Engineer: The target is an HNH domain-containing protein: MPGIVTEYNNICIFCGKPTNIEHHLIYGNGRRKLADEDGLIVPCCADCHTLGRNTEKIHGNPKAEKMSKMMGQLAYEAYIGNRENFRRRYGESYL

The starting binder is: QNYKSIRDVLDAAQDIVIDAVKTMTKLKEELKGDEEKLEKEIEKVDGKALDKLIKILIEAVDQGFSFKDVLKALTFAERFLKTMVKLLLQ

This is the structural model for those sequences.
Amino acid sequence: MPGIVTEYNNICIFCGKPTNIEHHLIYGNGRRKLADEDGLIVPCCADCHTLGRNTEKIHGNPKAEKMSKMMGQLAYEAYIGNRENFRRRYGESYL
Amino acid sequence: QNYKSIRDVLDAAQDIVIDAVKTMTKLKEELKGDEEKLEKEIEKVDGKALDKLIKILIEAVDQGFSFKDVLKALTFAERFLKTMVKLLLQ
């Protein structure tokens, strides 16, 4: 499903570079597939996603992982369903 | 304030964003049905979070960290905040 979080899905949300890479906002324990189905995806260049410095990337950064999941839940609650629907589908609330 | 590394700066900035969004989420529950007041209160929390990020920038640069490195870390955290505020106000 195309991403529902940002207006453009080909511009890195962190640095503004063109990108075809997608970051799934919620992942782990099979939840990445749910995020894919719900469009909880943001465009994210390779550096901001995995290849950049530890101080500027999502993977390997526990607090960035937390913010990513919070953002995914906020997007879900803005466009798809309520907090209880989210808890039922994703197994917990990140907020 | 005594940062030990750029990672320490980033951790502090990320905590500011996480705490701000948790506060905004509570406000959204408390002010359900009063959208104008909710928007004003979320904008206040957003502004306070930005003020704290600017304070980190000044403190870290004064301590001797590279302005470019500190700004990069703060911008990464701020981009999460900007996007989440937009989603909260949908």
């Amino acid at each position: 499903m195309p991403g529902i979080v940002t207006e453009y899905n080909n511009i890195c949300i962190f640095c503004g570079k063109p990108t075809n890479i997608e970051h799934h906002l919620i992942y782990g324990n099979g939840r990445r597939k749910l995020a894919d189905e719900d469009g909880l995806i943001v465009p994210c260049c390779a550096d901001c996603h995995t290849l950049g410095r530890n101080t500027e990337k999502i993977h390997g950064n526990p607090k960035a992982e937390k913010m990513s999941k919070m953002m995914g839940q906020l997007a879900y609650e803005a466009y798809i369903g309520n907090r209880e629907n989210f808890r039922r589908r994703y197994g917990e609330s990140y907020l | 304030q005594n940062y030990k590394s750029i990672r320490d700066v980033l951790d502090a900035a990320q905590d500011i964003v996480i705490d701000a969004v948790k506060t905004m989420t509570k406000l959204k529950e408390e002010l359900k049905g009063d959208e104008e007041k909710l928007e004003k209160e979320i904008e206040k929390v957003d502004g306070k979070a930005l003020d704290k990020l600017i304070k980190i920038l000044i403190e870290a640069v004064d301590q001797g960290f590279s302005f470019k490195d500190v700004l990069k870390a703060l911008t990464f955290a701020e981009r999460f905040l900007k996007t989440m505020v937009k989603l909260l106000l949908q």

Analyst: All structures and binding changes here are computed, not measured.

Engineer: Binder Q14 hydrogen-bonds to target N61 and contacts K63 and M67, while binder V21 touches target M70. Is Q14Y/V21F predicted to bind worse than the starting parent?

Analyst: Yes, far worse, by prediction. Both rings find contacts, but the N61 hydrogen bond disappears and binder I18 loses target M70, suggesting crowding.

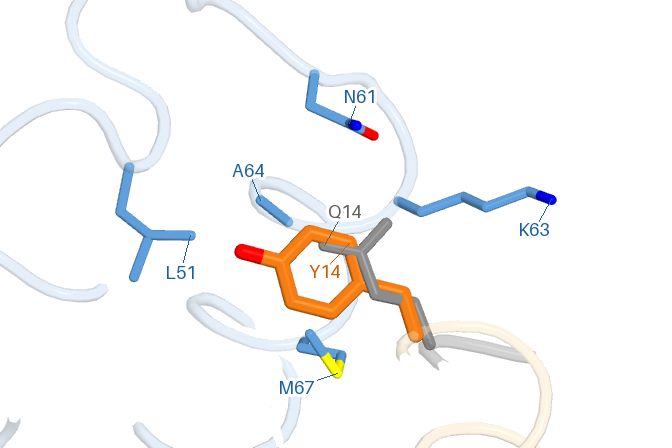
Q14Y near target N61, K63 and M67, with the old side chain gray, the new one orange and target residues blue. In every panel, a dashed line is a polar contact in that particular model; the text goes by what most predictions agree on, which may be fewer bonds.

Engineer: Would Q14R/F76E be expected to raise or lower binding? Binder F76 rests on target F14 and A64.

Analyst: Lower it sharply, most likely. Binder D11 takes over the hydrogen bond to target N61, and E76 keeps only F14. Putting charges beside nonpolar surface may be costly.

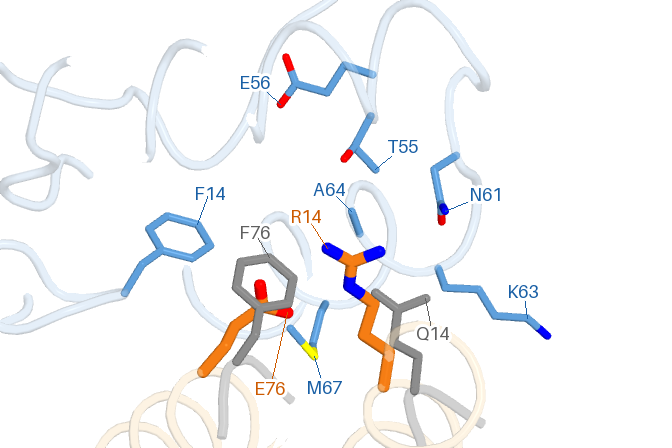
Q14R/F76E near target F14, N61, K63 and A64.

Engineer: How does E29Q/F80L/K86R fare? Binder E29 forms a salt bridge with target R83, F80 contacts target F14, M67, S68 and M71, and K86 has no steady partner.

Analyst: Far worse, in the model. R86 hydrogen-bonds to the backbone of target V5, but the salt bridge and S68 contact vanish. Leucine may underfill the ring's space.

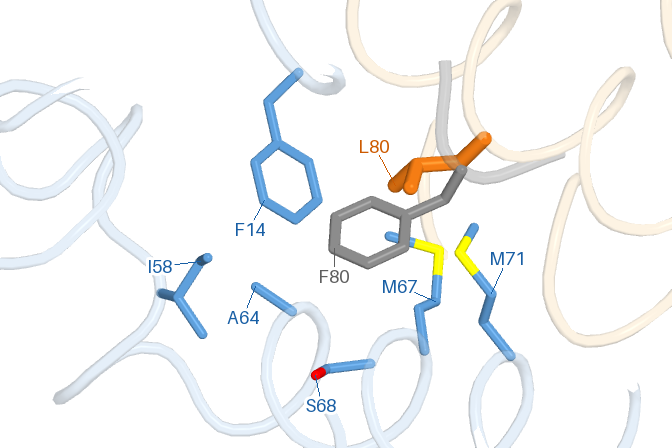
F80L near target F14, M67, S68 and M71.

Engineer: What does D69V/K72I do to the complex? Neither original residue steadily touches the target.

Analyst: It is predicted to weaken it. Neither replacement makes steady contact either, so contacts don't explain this.

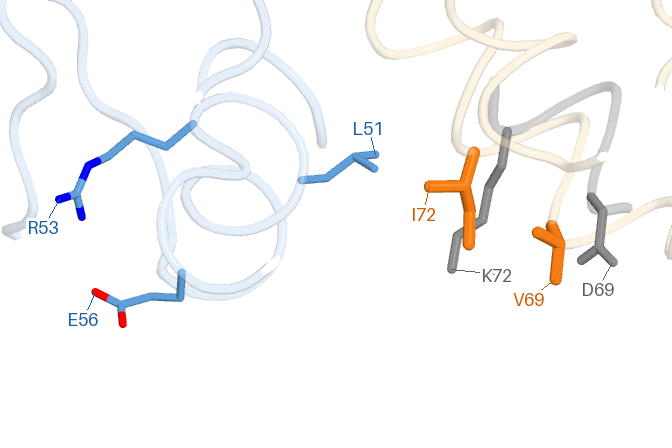
D69V/K72I near target L51, R53 and E56.

Engineer: Is V21L/K72H, replacing the valine on target M70 and that unengaged lysine, expected to bind worse?

Analyst: Yes, much worse, as modelled. L21 keeps M70 and H72 stays unengaged, but binder I18, T25 and L87 lose target M70, L95 and Y79, respectively. The larger leucine may displace its neighbors.

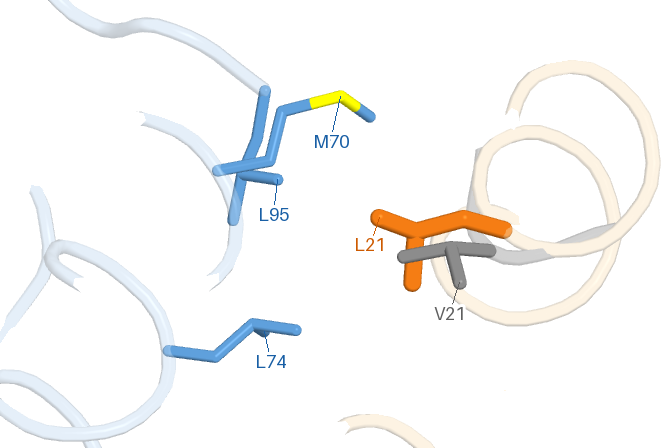
V21L near target M70, L74 and L95.

Engineer: Would V17L/E29Q/L87F be predicted to raise or lower binding? Besides E29's salt bridge, binder V17 touches target M67, and L87 touches target L74, A75 and Y79.

Analyst: A large drop is expected. F87 adds target V5 and A78, but the salt bridge and binder Q14's hydrogen bond go. Extra bulk may shift the helices.

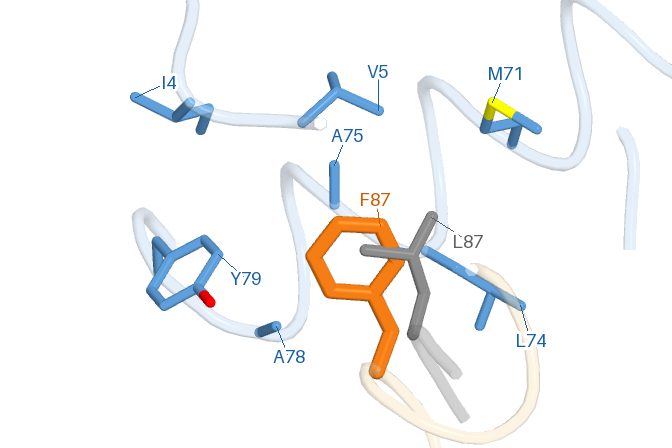
L87F near target V5, L74, A78 and Y79.

Engineer: How does L10S/E35P/K72R fare? Binder L10 only grazes target N61, and the other two lack steady contacts.

Analyst: Better, by prediction, so it becomes the parent. S10 meets target T55, and R72 reaches E56 and the like-charged R53. Binder R7 now hydrogen-bonds to target N61 and the N54 backbone, while P35 remains unengaged. Gripping this polar loop probably helps, though no mutation is isolated.

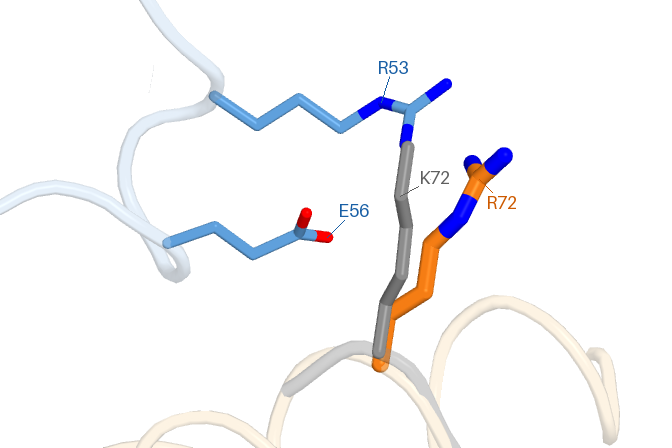
K72R near target R53 and E56.

Engineer: What does R7H/R72Y do, replacing both those arginines on the target loop?

Analyst: It weakens the modelled complex. Both rings merely brush the loop, and R7's hydrogen bonds are gone. Arginine's reach seems useful here.

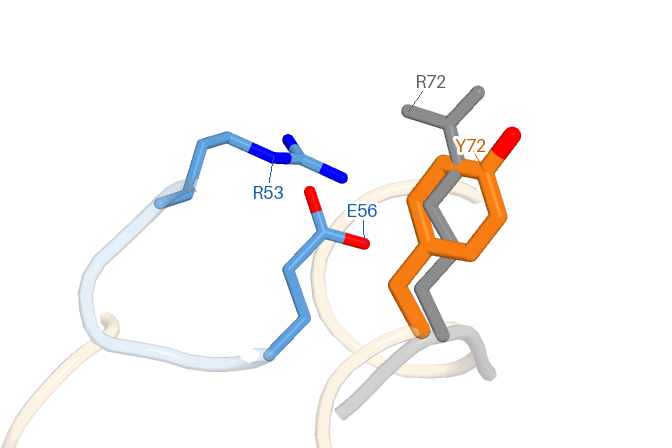
R72Y near target R53 and E56.

Engineer: Is S10G/R72Q/M84K predicted to bind worse? It changes two loop contacts plus binder M84, which lies against target M67, M70, M71 and L74.

Analyst: Yes, predicted binding is far worse. The model cannot place this variant reliably, so its contacts are unknown. Burying lysine among those greasy residues is a plausible cause.

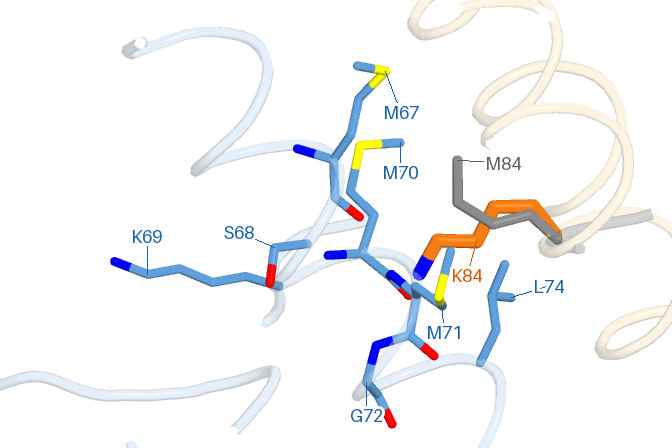
M84K overlaid on the parent's pose, near target M67, M70, M71 and L74.

Engineer: Would S10K/E29D/R72W be expected to raise or lower binding? The old residues contact target T55, R83 and the R53–E56 stretch, respectively.

Analyst: Lower it greatly, the model suggests. K10 keeps T55 and D29 keeps the salt bridge, but W72 loses R53 and binder R7 lets go of the loop. Larger side chains may obstruct its approach.

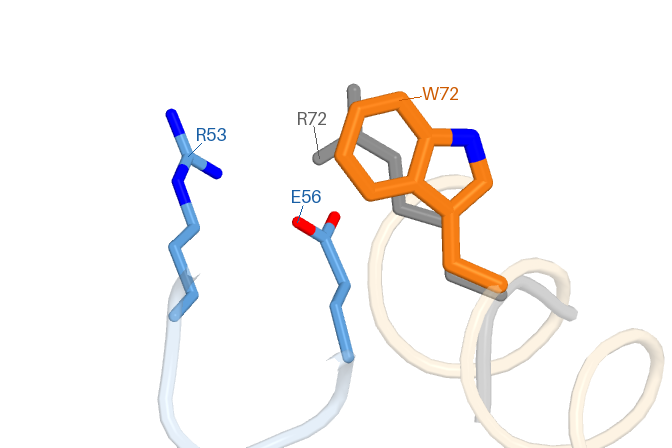
R72W near target R53 and E56.

Engineer: How does V21L/F80M fare? Binder V21 touches target M70, and F80 now contacts I58 alongside its earlier partners.

Analyst: Much worse, as computed. L21 retains target M70, but M80 keeps only F14 and M67. A flexible chain seems a poor substitute for the ring, although V21L also featured in an earlier loss.

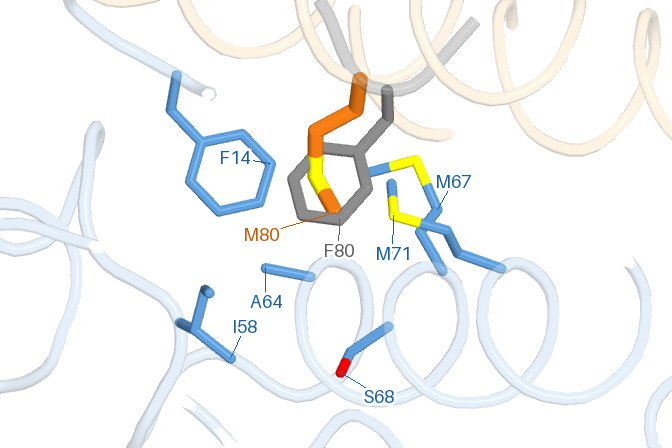
F80M near target F14, I58, M67 and M71.

Engineer: What does Q14M/K22L/F80Q do? Besides replacing that ring, it changes binder Q14, now hydrogen-bonded to the backbone of target A64, and K22, close to the like-charged target K66.

Analyst: Predicted binding weakens. L22 gains target M70 and L95, but M14 lacks the hydrogen bond and Q80 keeps only F14 and M71. Those losses probably outweigh the gain.

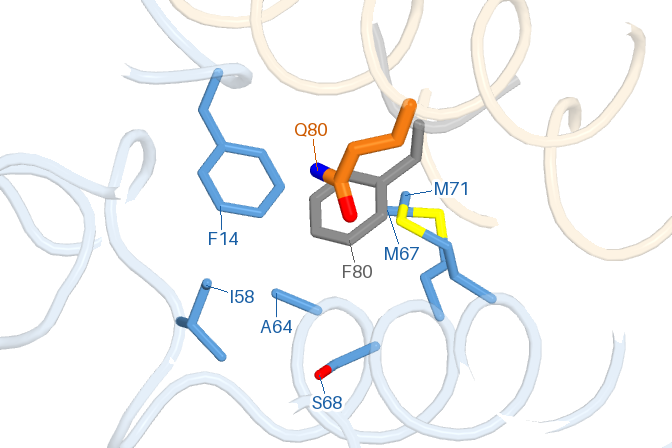
F80Q near target F14, I58, M67 and M71.

Engineer: Is K22L/A73M expected to bind worse? It replaces that same lysine and binder A73, which scarcely reaches target T55 and E56.

Analyst: No, it is predicted to bind better, and it becomes the parent. L22 contacts target M70 and L95, while M73 rests on T55. Less repulsion and more packing are plausible reasons, but either mutation could be responsible.

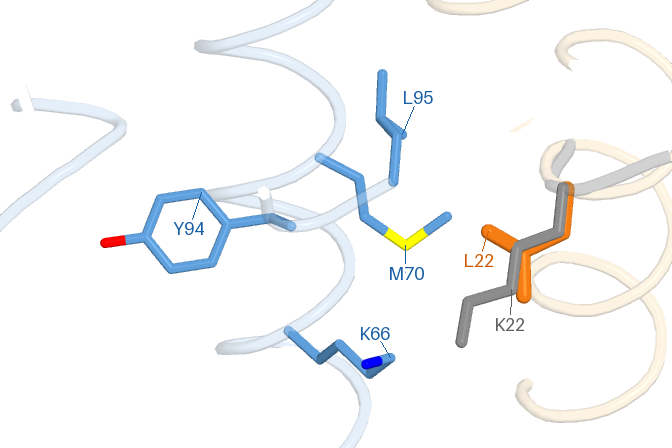
K22L near target K66, M70 and L95.

Engineer: Would M73A/F80N be predicted to raise or lower binding? Binder M73 touches target T55, and F80's pocket now includes A64.

Analyst: Lower it, most likely. A73 hardly reaches T55, and N80 retains only target F14 and M67. Binder Q14 and R79 lose hydrogen bonds, and R72 loses the parent's salt bridge to target E56. An underfilled pocket may unsettle its surroundings.

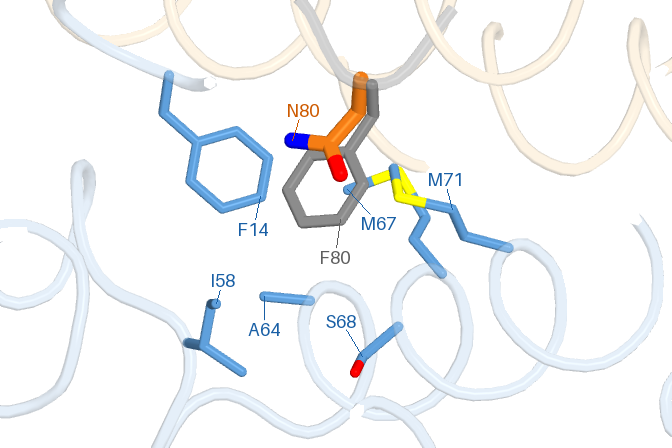
F80N near target F14, I58, A64 and M67.

Engineer: How does T25A/E29Q/F80L fare? Binder T25 touches target L95, E29 no longer has a steady partner, and F80 fills its pocket.

Analyst: Worse, in the prediction. A25 keeps L95 and Q29 hydrogen-bonds to target R83, but L80 holds only F14 and M67. Lost pocket contacts again seem the likeliest cause.

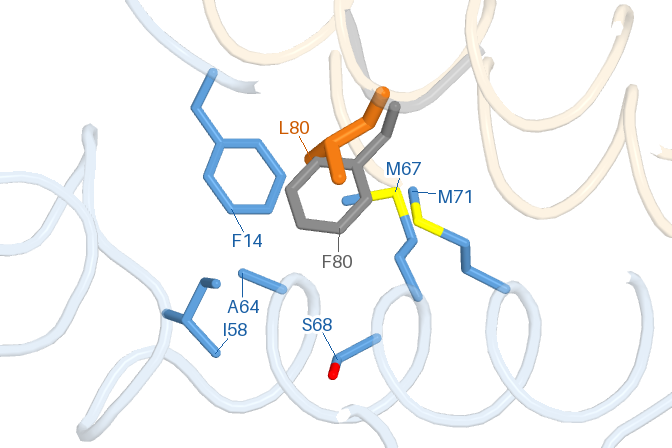
F80L near target F14, I58, M67 and M71.

Engineer: What does T25A/F80L do, making the same changes at target L95 and the pocket while keeping binder E29?

Analyst: It also weakens the computed complex, so E29Q isn't needed for the loss. The A25 backbone hydrogen-bonds to target R83, but L80 is just as sparsely packed. T25A could still share the blame.

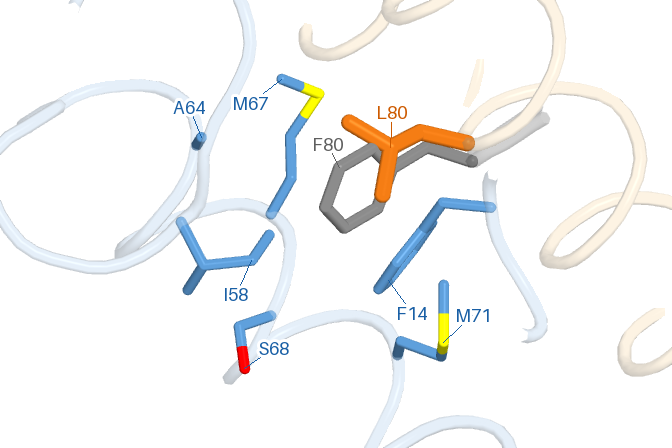
F80L near target F14, A64, M67 and S68.

Engineer: Is E29Q/E78K predicted to bind worse? Neither binder glutamate holds a steady target contact.

Analyst: No, predicted binding is about the same, and the parent stays. Q29 grazes target R83 and K78 stays unengaged, so neither charge seems important.

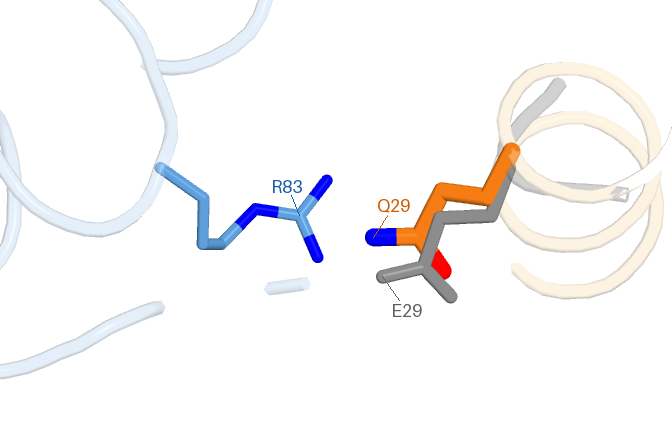
E29Q near target R83.

Engineer: Would E29Q/S66N/T75S, also at binder positions without steady partners, be expected to raise or lower binding?

Analyst: Neither, most likely. Q29 again brushes target R83, while N66 and S75 make no lasting contact, which fits an unchanged interface.

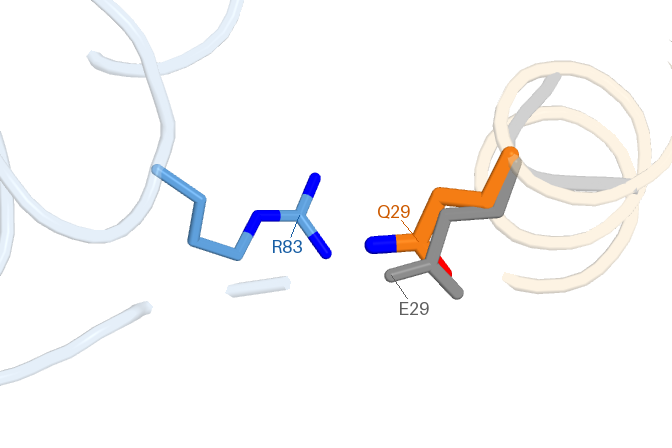
E29Q beside target R83.

Engineer: Which design is best overall?

Analyst: The one carrying L10S/K22L/E35P/K72R/A73M, predicted to bind better than the start, with a confidently modelled interface: QNYKSIRDVSDAAQDIVIDAVLTMTKLKEELKGDPEKLEKEIEKVDGKALDKLIKILIEAVDQGFSFKDVLRMLTFAERFLKTMVKLLLQ

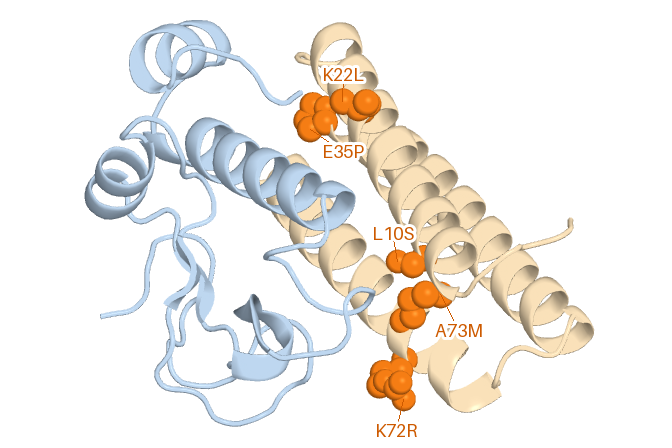
The final complex, target pale blue and binder pale orange, with side chains that differ from the start as orange spheres.

Engineer: What does this target want from a binder?

Analyst: The predictions favor nonpolar packing along the target helix bearing M67, M70, M71 and L74. Binder helix 1 supplies V17, I18, V21 and L22, and helix 3 supplies M84, L87 and L88. Binder F76 and F80 both meet target F14, with F80 spanning the pocket from I58 to M71.

At the polar edge, they favor binder R7 and Q14 for hydrogen bonds, D15 opposite target K63, and R79 at the target I13 backbone. A small S10 and a longer M73 suit target T55, with R72 paired to E56.

They argue against replacing F80 or Q14, enlarging V17, V21 or L87, placing charges at binder 76 or 84, and putting rings at 7 or 72. Binder positions 29, 66, 75 and 78 look tolerant. Mutations always came in groups, so each single-position preference remains an inference.